Interviewer: The target is the ribonuclease P protein component of a Flavobacteriales bacterium: MELNYVFPKSEKLTHQKLFDVLFKTGNRAFQYPVLAIWSYADLQHDVRAQIGFSAPKKHFKKAHDRNRIKRWIRESYRTQSGDLKNTLLQKNKQIVIHFITVKNDNISFDLIQPKIKLLLNEITEQVMNAE

The starting design is an 80-residue minibinder: NKRKKTKKELDDAADFMDRLLVFMEMLKQFQREFGKEFGITPAMVERTIAFLKTLNVDQLDDYFLAFRPIYEYHMRKAAQ

Structure prediction before any mutation:
Amino acid sequence: MELNYVFPKSEKLTHQKLFDVLFKTGNRAFQYPVLAIWSYADLQHDVRAQIGFSAPKKHFKKAHDRNRIKRWIRESYRTQSGDLKNTLLQKNKQIVIHFITVKNDNISFDLIQPKIKLLLNEITEQVMNAE
Amino acid sequence: NKRKKTKKELDDAADFMDRLLVFMEMLKQFQREFGKEFGITPAMVERTIAFLKTLNVDQLDDYFLAFRPIYEYHMRKAAQ
Repeated sequence: MELNYVFPKSEKLTHQKLFDVLFKTGNRAFQYPVLAIWSYADLQHDVRAQIGFSAPKKHFKKAHDRNRIKRWIRESYRTQSGDLKNTLLQKNKQIVIHFITVKNDNISFDLIQPKIKLLLNEITEQVMNAE
Repeated sequence: NKRKKTKKELDDAADFMDRLLVFMEMLKQFQREFGKEFGITPAMVERTIAFLKTLNVDQLDDYFLAFRPIYEYHMRKAAQ
């Protein structure tokens, strides 16, 4: 059961919910070429945050770049999410984050990693300032 | 829900939404950063977004690819 989960498992349903979150809550951060949309959720165990990813399939099909970028975002999140998770713990909150990426001619891990850091910092500030 | 969608139709809808969501953020950011310099108002951006929502995925991609180099040039120049 995914009570209060904003991001449905289906990719198509996820996009409708992402649109609603973006325009109803403003829970978003943007560091071109990556957009993050986040929402509070009820997660199991001591999970503070859960992530998802999407990108246009047509754009990335030919180069296998889509799966590579997804792995870079996951690794960047894994190594850089500590401050966010500590803030969520202190506030007794849980979130889901959905990352959306478009093709960029210069996409590399060296581009993605600092972008994810900035996005996580922005989300952390938004969680800290929520009263 | 009225009829079963093909795999292509489902893939096109997902690609459309991913592209549109990022494109909207790029337009809003561009207006905030450069709107006064180019005479672009928030209302113009909202009308542009409303227009983009009427397109199919290939048309949306054409507009995105036309805008992307302009956006990237000005964002890169401003970061220097």

How does it sit?

Designer: Every structure and binding outcome here is computed, not measured. The binder's first helix lies across the target's Phe30, Leu35 and Ile100 and its loop from Ala55 to His59. The third helix reaches target Tyr32, His59 and Val102.

Interviewer: Binder Asp18 hydrogen-bonds to target His15, Ser54 and the Ala55 backbone. Could p.Asp18Gln cost some grip?

Designer: No, the predicted grip tightens, making this the baseline. Gln18 keeps the backbone bond and packing against target Pro56 and Ile100, but loses the His15 and Ser54 bonds. These contacts don't explain the gain.

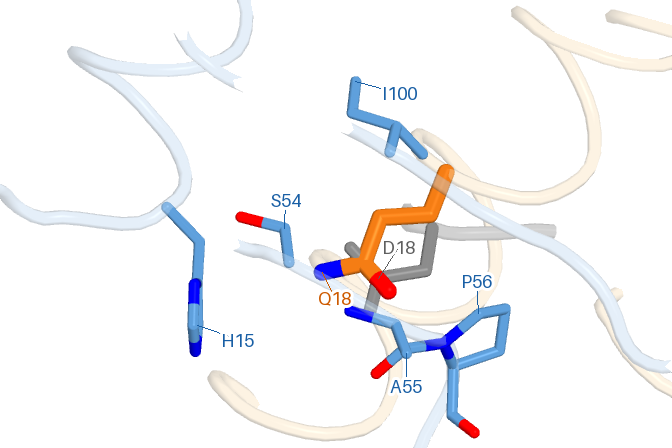
Binder p.Asp18Gln (old side chain gray, new orange) beside target Ser54, Ala55 and Pro56 (blue). These views use one predicted model apiece and draw its polar contacts as dashes; only those that persist from model to model count as bonds in the text.

Interviewer: Binder Met24 now grazes target Phe23 and Arg28. Does p.Met24Glu raise, lower or preserve binding?

Designer: It lowers predicted binding sharply, leaving no reliable pose. That is hard to explain, since glutamate could pair with the arginine.

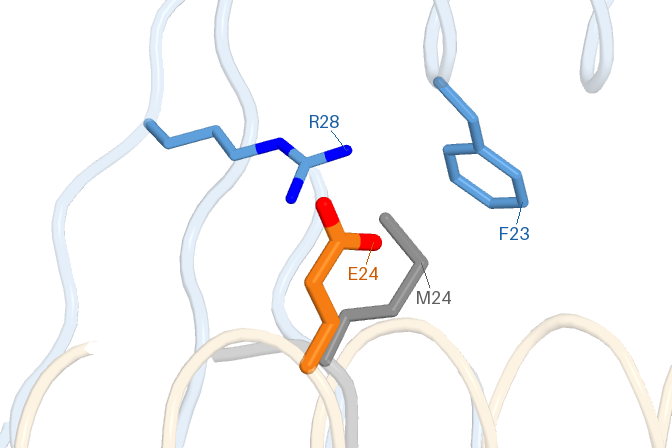
Binder p.Met24Glu near target Phe23 and Arg28.

Interviewer: Take p.Gln18Asp + p.Met24Glu + p.Tyr71Phe. Gln18 lies against the target loop, Met24 skims target Arg28, and Tyr71 meets target Tyr32. Should this combination be avoided?

Designer: No, it boosts predicted binding and becomes the baseline. Asp18 regains the Ser54 bond, Glu24 forms a salt bridge with Arg28, and Phe71 still meets Tyr32. No single edit gets the credit, but Glu24's effect apparently depends on the surrounding sequence.

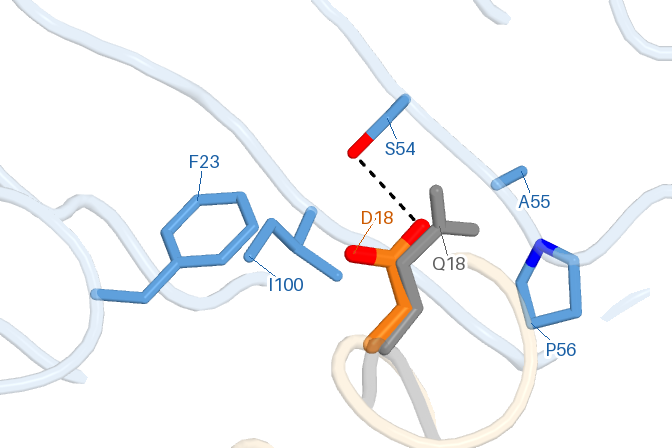
Binder p.Gln18Asp with target Ser54, Pro56 and Ile100.

Interviewer: Besides those Glu24 and Phe71 contacts, binder Gln29 brushes target Phe30. What is the impact of p.Glu24Gln + p.Gln29Asp + p.Phe71Met?

Designer: Strongly negative, in the prediction. The binder sits differently: Gln24 and Asp29 find no lasting partner, and Met71 meets target Phe19. Losing the salt bridge and aromatic packing together may unseat it.

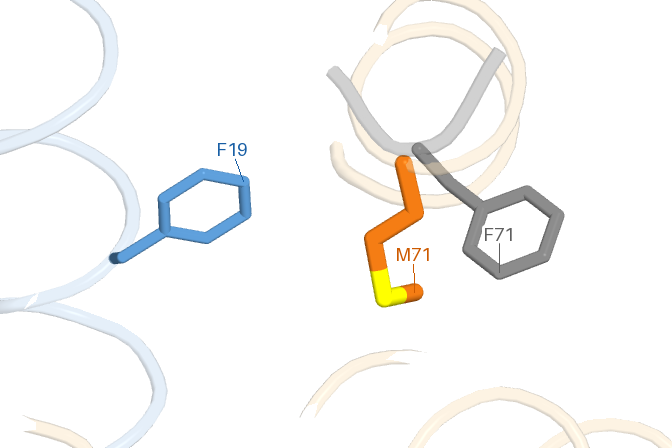
Binder p.Phe71Met near target Phe19, with the old binder laid onto the new pose.

Interviewer: Binder Arg19 hydrogen-bonds to target His59, Leu21 touches target Phe23, and Val22 nestles against target Phe30, Leu35 and Val102. Is p.Arg19Tyr + p.Leu21Glu + p.Val22Met predicted to strengthen or weaken binding?

Designer: To weaken it greatly, with no dependable placement. Charge or extra bulk on this hydrophobic face could be responsible, though the edits can't be separated.

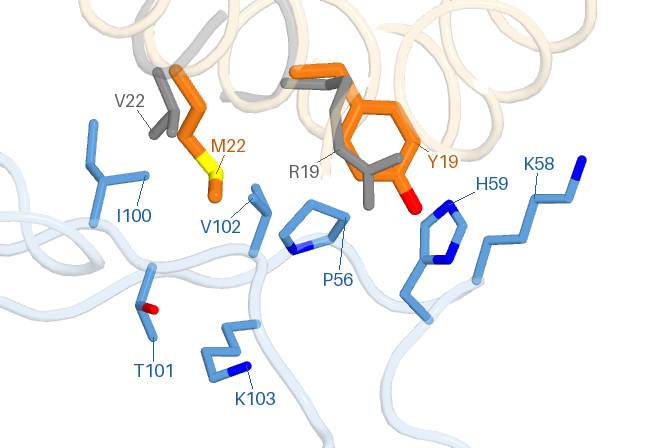
Binder p.Arg19Tyr and p.Val22Met, laid onto the earlier pose, near target Pro56, His59 and Val102.

Interviewer: Could p.Leu21Gln alone, replacing that Phe23 contact, loosen the grip?

Designer: Yes, the predicted grip loosens greatly, and the pose becomes uncertain. A polar amide probably cannot replace leucine against the aromatic ring.

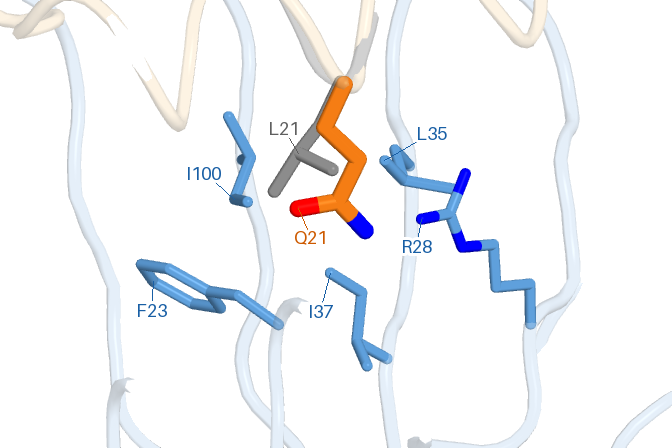
Binder p.Leu21Gln, laid onto the earlier pose, near target Phe23, Leu35 and Ile100.

Interviewer: Consider p.Asp15Glu. Asp15 rests against target Pro56 and hydrogen-bonds to the backbone of target Lys57 and Lys58. What happens to binding?

Designer: It falls steeply in the prediction, without a convincing pose. The charge is unchanged, so the extra methylene probably pushes the carboxylate out of register with the backbone.

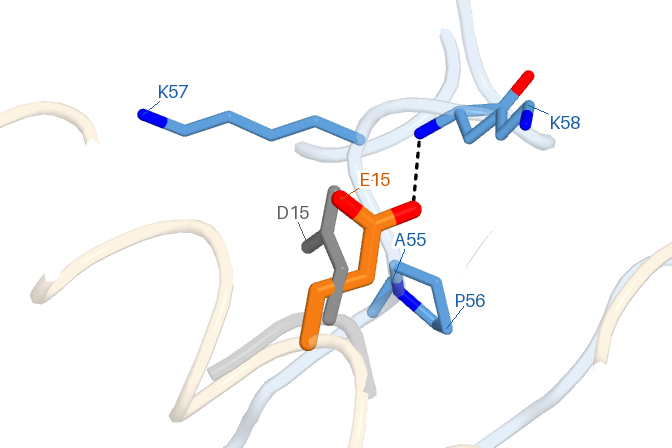
Binder p.Asp15Glu beside target Pro56, Lys57 and Lys58.

Interviewer: Asp15 and Asp18 hold that loop region, and binder Asp61 hydrogen-bonds to target His59. Should p.Asp15Ser + p.Asp18Glu + p.Asp61Pro be avoided?

Designer: Yes, predicted binding drops heavily, and no trustworthy pose emerges. Disrupted hydrogen bonds or a helix strained by proline could each contribute.

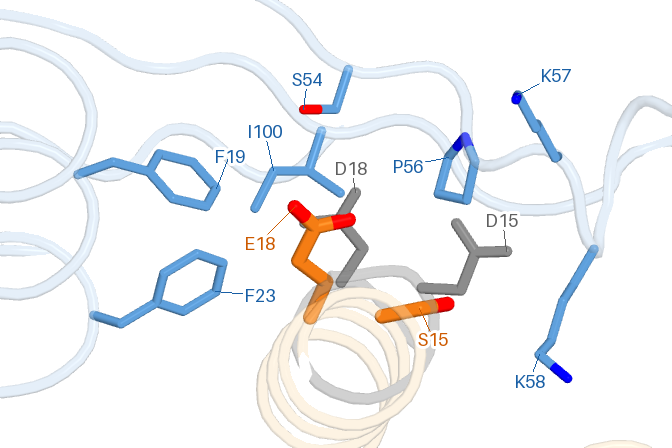
Binder p.Asp15Ser and p.Asp18Glu near target Ser54, Pro56 and Lys57.

Interviewer: How would you describe p.Asp61Glu, which changes only that partner of His59?

Designer: Its predicted impact is negligible, so the baseline stands. Glu61 only grazes His59, and binder Val22 loses contact with target Leu35. The His59 hydrogen bond seems dispensable.

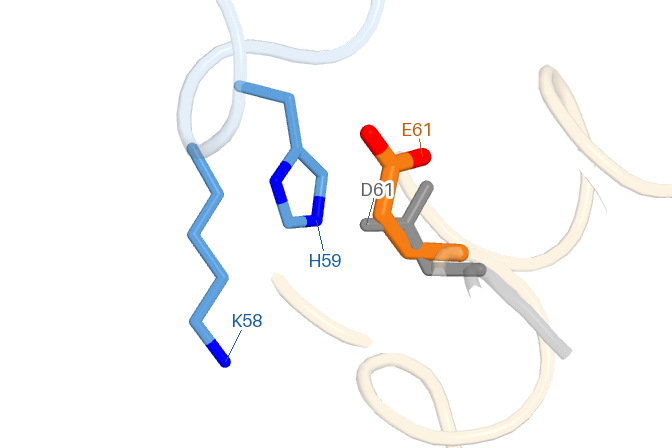
Binder p.Asp61Glu near target Lys58 and His59.

Interviewer: Binder Glu24 pairs with target Arg28. Is p.Glu24Trp predicted to strengthen or weaken binding?

Designer: To weaken it greatly, with no settled pose. Tryptophan cannot form the salt bridge, but methionine was tolerated earlier, so bulk may also matter.

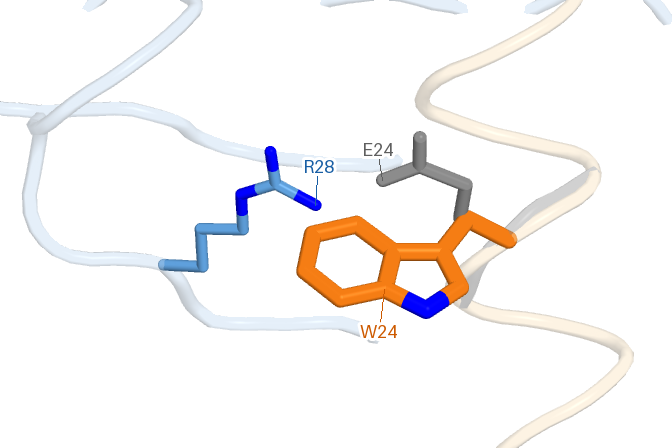
Binder p.Glu24Trp, laid onto the earlier pose, near target Arg28.

Interviewer: Binder Phe64 leans on target Val102. Could p.Phe64Ile cost some grip?

Designer: Yes, much of the predicted grip goes, along with any reliable pose. Isoleucine is hydrophobic too, but may be too short to fill the ring's space.

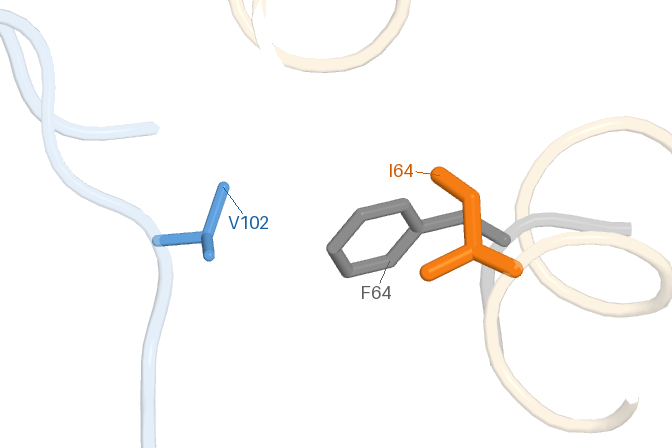
Binder p.Phe64Ile near target Val102.

Interviewer: Binder Lys8 has no lasting target contact. Does p.Lys8Glu raise, lower or preserve binding?

Designer: It preserves predicted binding and isn't carried forward. Glu8 also finds no partner, which probably makes the charge reversal harmless.

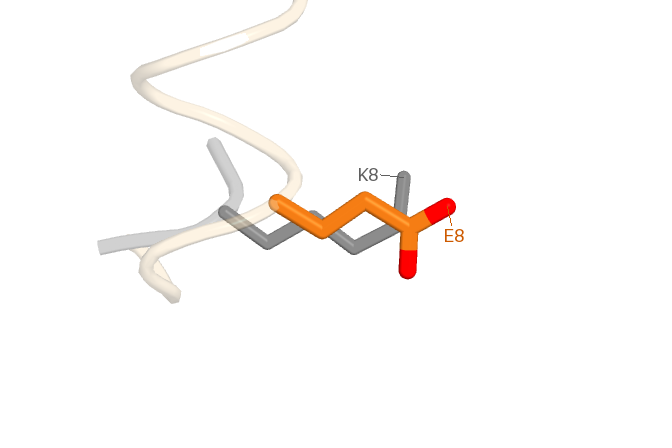
Binder p.Lys8Glu, with no target residue close enough to draw.

Interviewer: Binder Lys7 sits near target Lys57, both positively charged. Should p.Lys7Phe be avoided?

Designer: Yes, predicted binding drops sharply, and the placement becomes uncertain. Removing a repulsion might be expected to help, so the contacts offer no explanation.

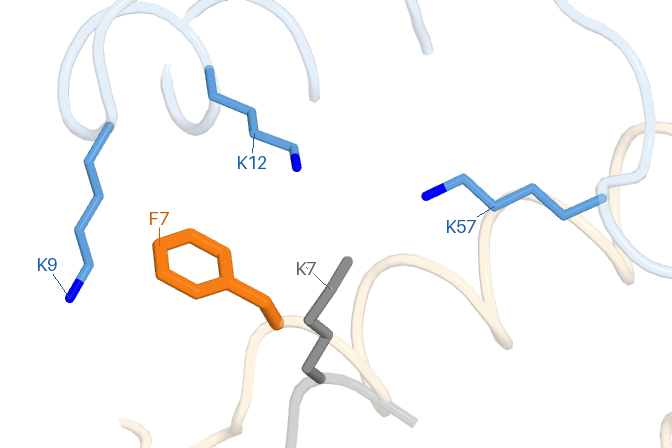
Binder p.Lys7Phe near target Lys9, Lys12 and Lys57.

Interviewer: Binder Asp18 bonds to target Ser54, Val22 occupies the hydrophobic patch, and Glu25 forms a salt bridge with target Arg28. What is the impact of p.Asp18Phe + p.Val22Arg + p.Glu25Gln?

Designer: Very negative, as predicted, with no credible pose. Together they remove polar anchors and put charge against hydrophobic residues; any of that could matter.

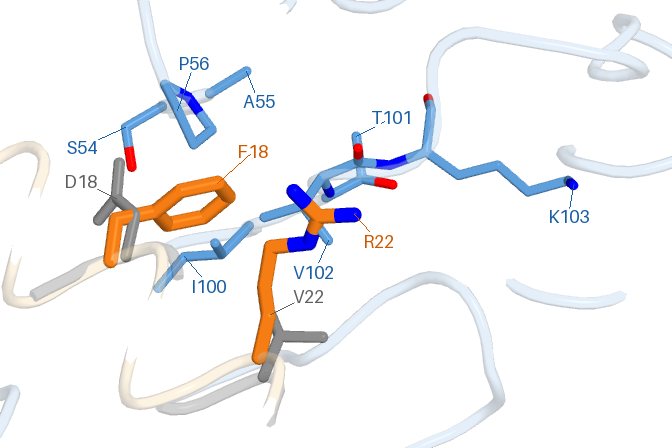
Binder p.Asp18Phe and p.Val22Arg, laid onto the earlier pose, near target Ser54, Ile100 and Val102.

Interviewer: Back to binder Phe64, against target Val102. Is p.Phe64Leu predicted to strengthen or weaken binding?

Designer: To weaken it greatly, again without a dependable pose. Leucine and isoleucine both fall short, suggesting that the ring's size or flatness matters.

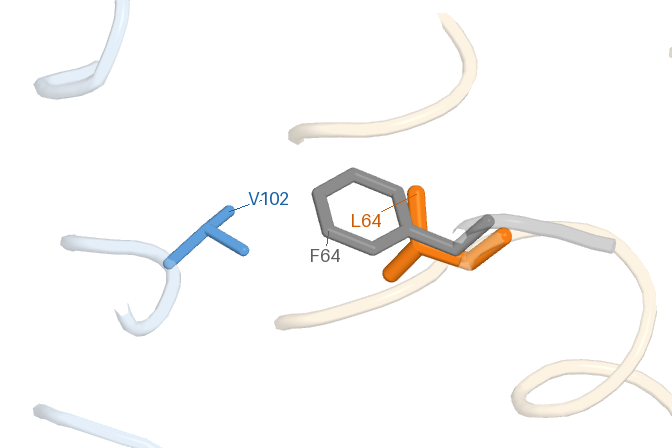
Binder p.Phe64Leu near target Val102.

Interviewer: Binder Arg19 touches and hydrogen-bonds to target His59. Could p.Arg19Ile cost some grip?

Designer: No, the predicted grip tightens greatly, giving a new baseline. Ile19 packs against target Pro56 and His59. Binder Asp15 and Val57 gain packing with target Lys58, and Leu21 with target Ile100. A compact hydrophobic side chain probably fits those rings better and removes positive charge beside a lysine-rich loop.

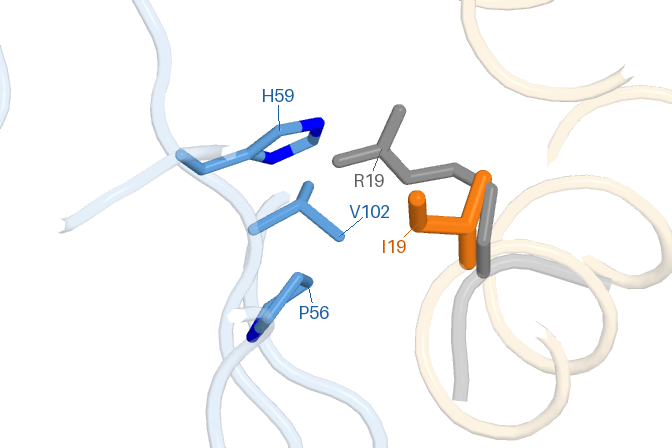
Binder p.Arg19Ile with target Pro56, His59 and Val102.

Interviewer: Which design is best overall?

Designer: That one, carrying p.Arg19Ile + p.Met24Glu + p.Tyr71Phe relative to the start. Its predicted binding is far better, and its interface is modelled with confidence: NKRKKTKKELDDAADFMDILLVFEEMLKQFQREFGKEFGITPAMVERTIAFLKTLNVDQLDDYFLAFRPIFEYHMRKAAQ

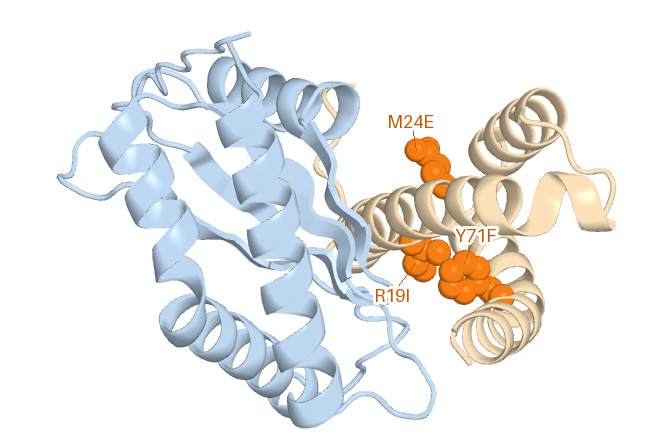
The final complex, target pale blue and binder pale orange, with changed side chains as orange spheres.

Interviewer: What does this target want from a binder?

Designer: The predictions favor a hydrophobic center flanked by acids. On the binder, that means Ile19 against target Pro56 and His59, Leu21 against Phe23 and Ile100, Val22 on the patch around Phe30, and aromatic Phe64 against Val102. Phe71 and Glu72 meet target Tyr32.

Around that center, short Asp15 holds the target loop's backbone, while Asp18 bonds to Ser54, although glutamine also served there in an earlier design. Binder Asp11 and Asp58 pair with target Lys57 and Lys58, and Glu24 and Glu25 with target Arg28, though Glu24 was favored only in combination.

The predictions disfavor lengthening Asp15, making Leu21 polar, swapping Phe64 for leucine or isoleucine, and placing tryptophan at 24 or phenylalanine at 7. Binder positions 8 and 61 tolerate glutamate without predicted gain.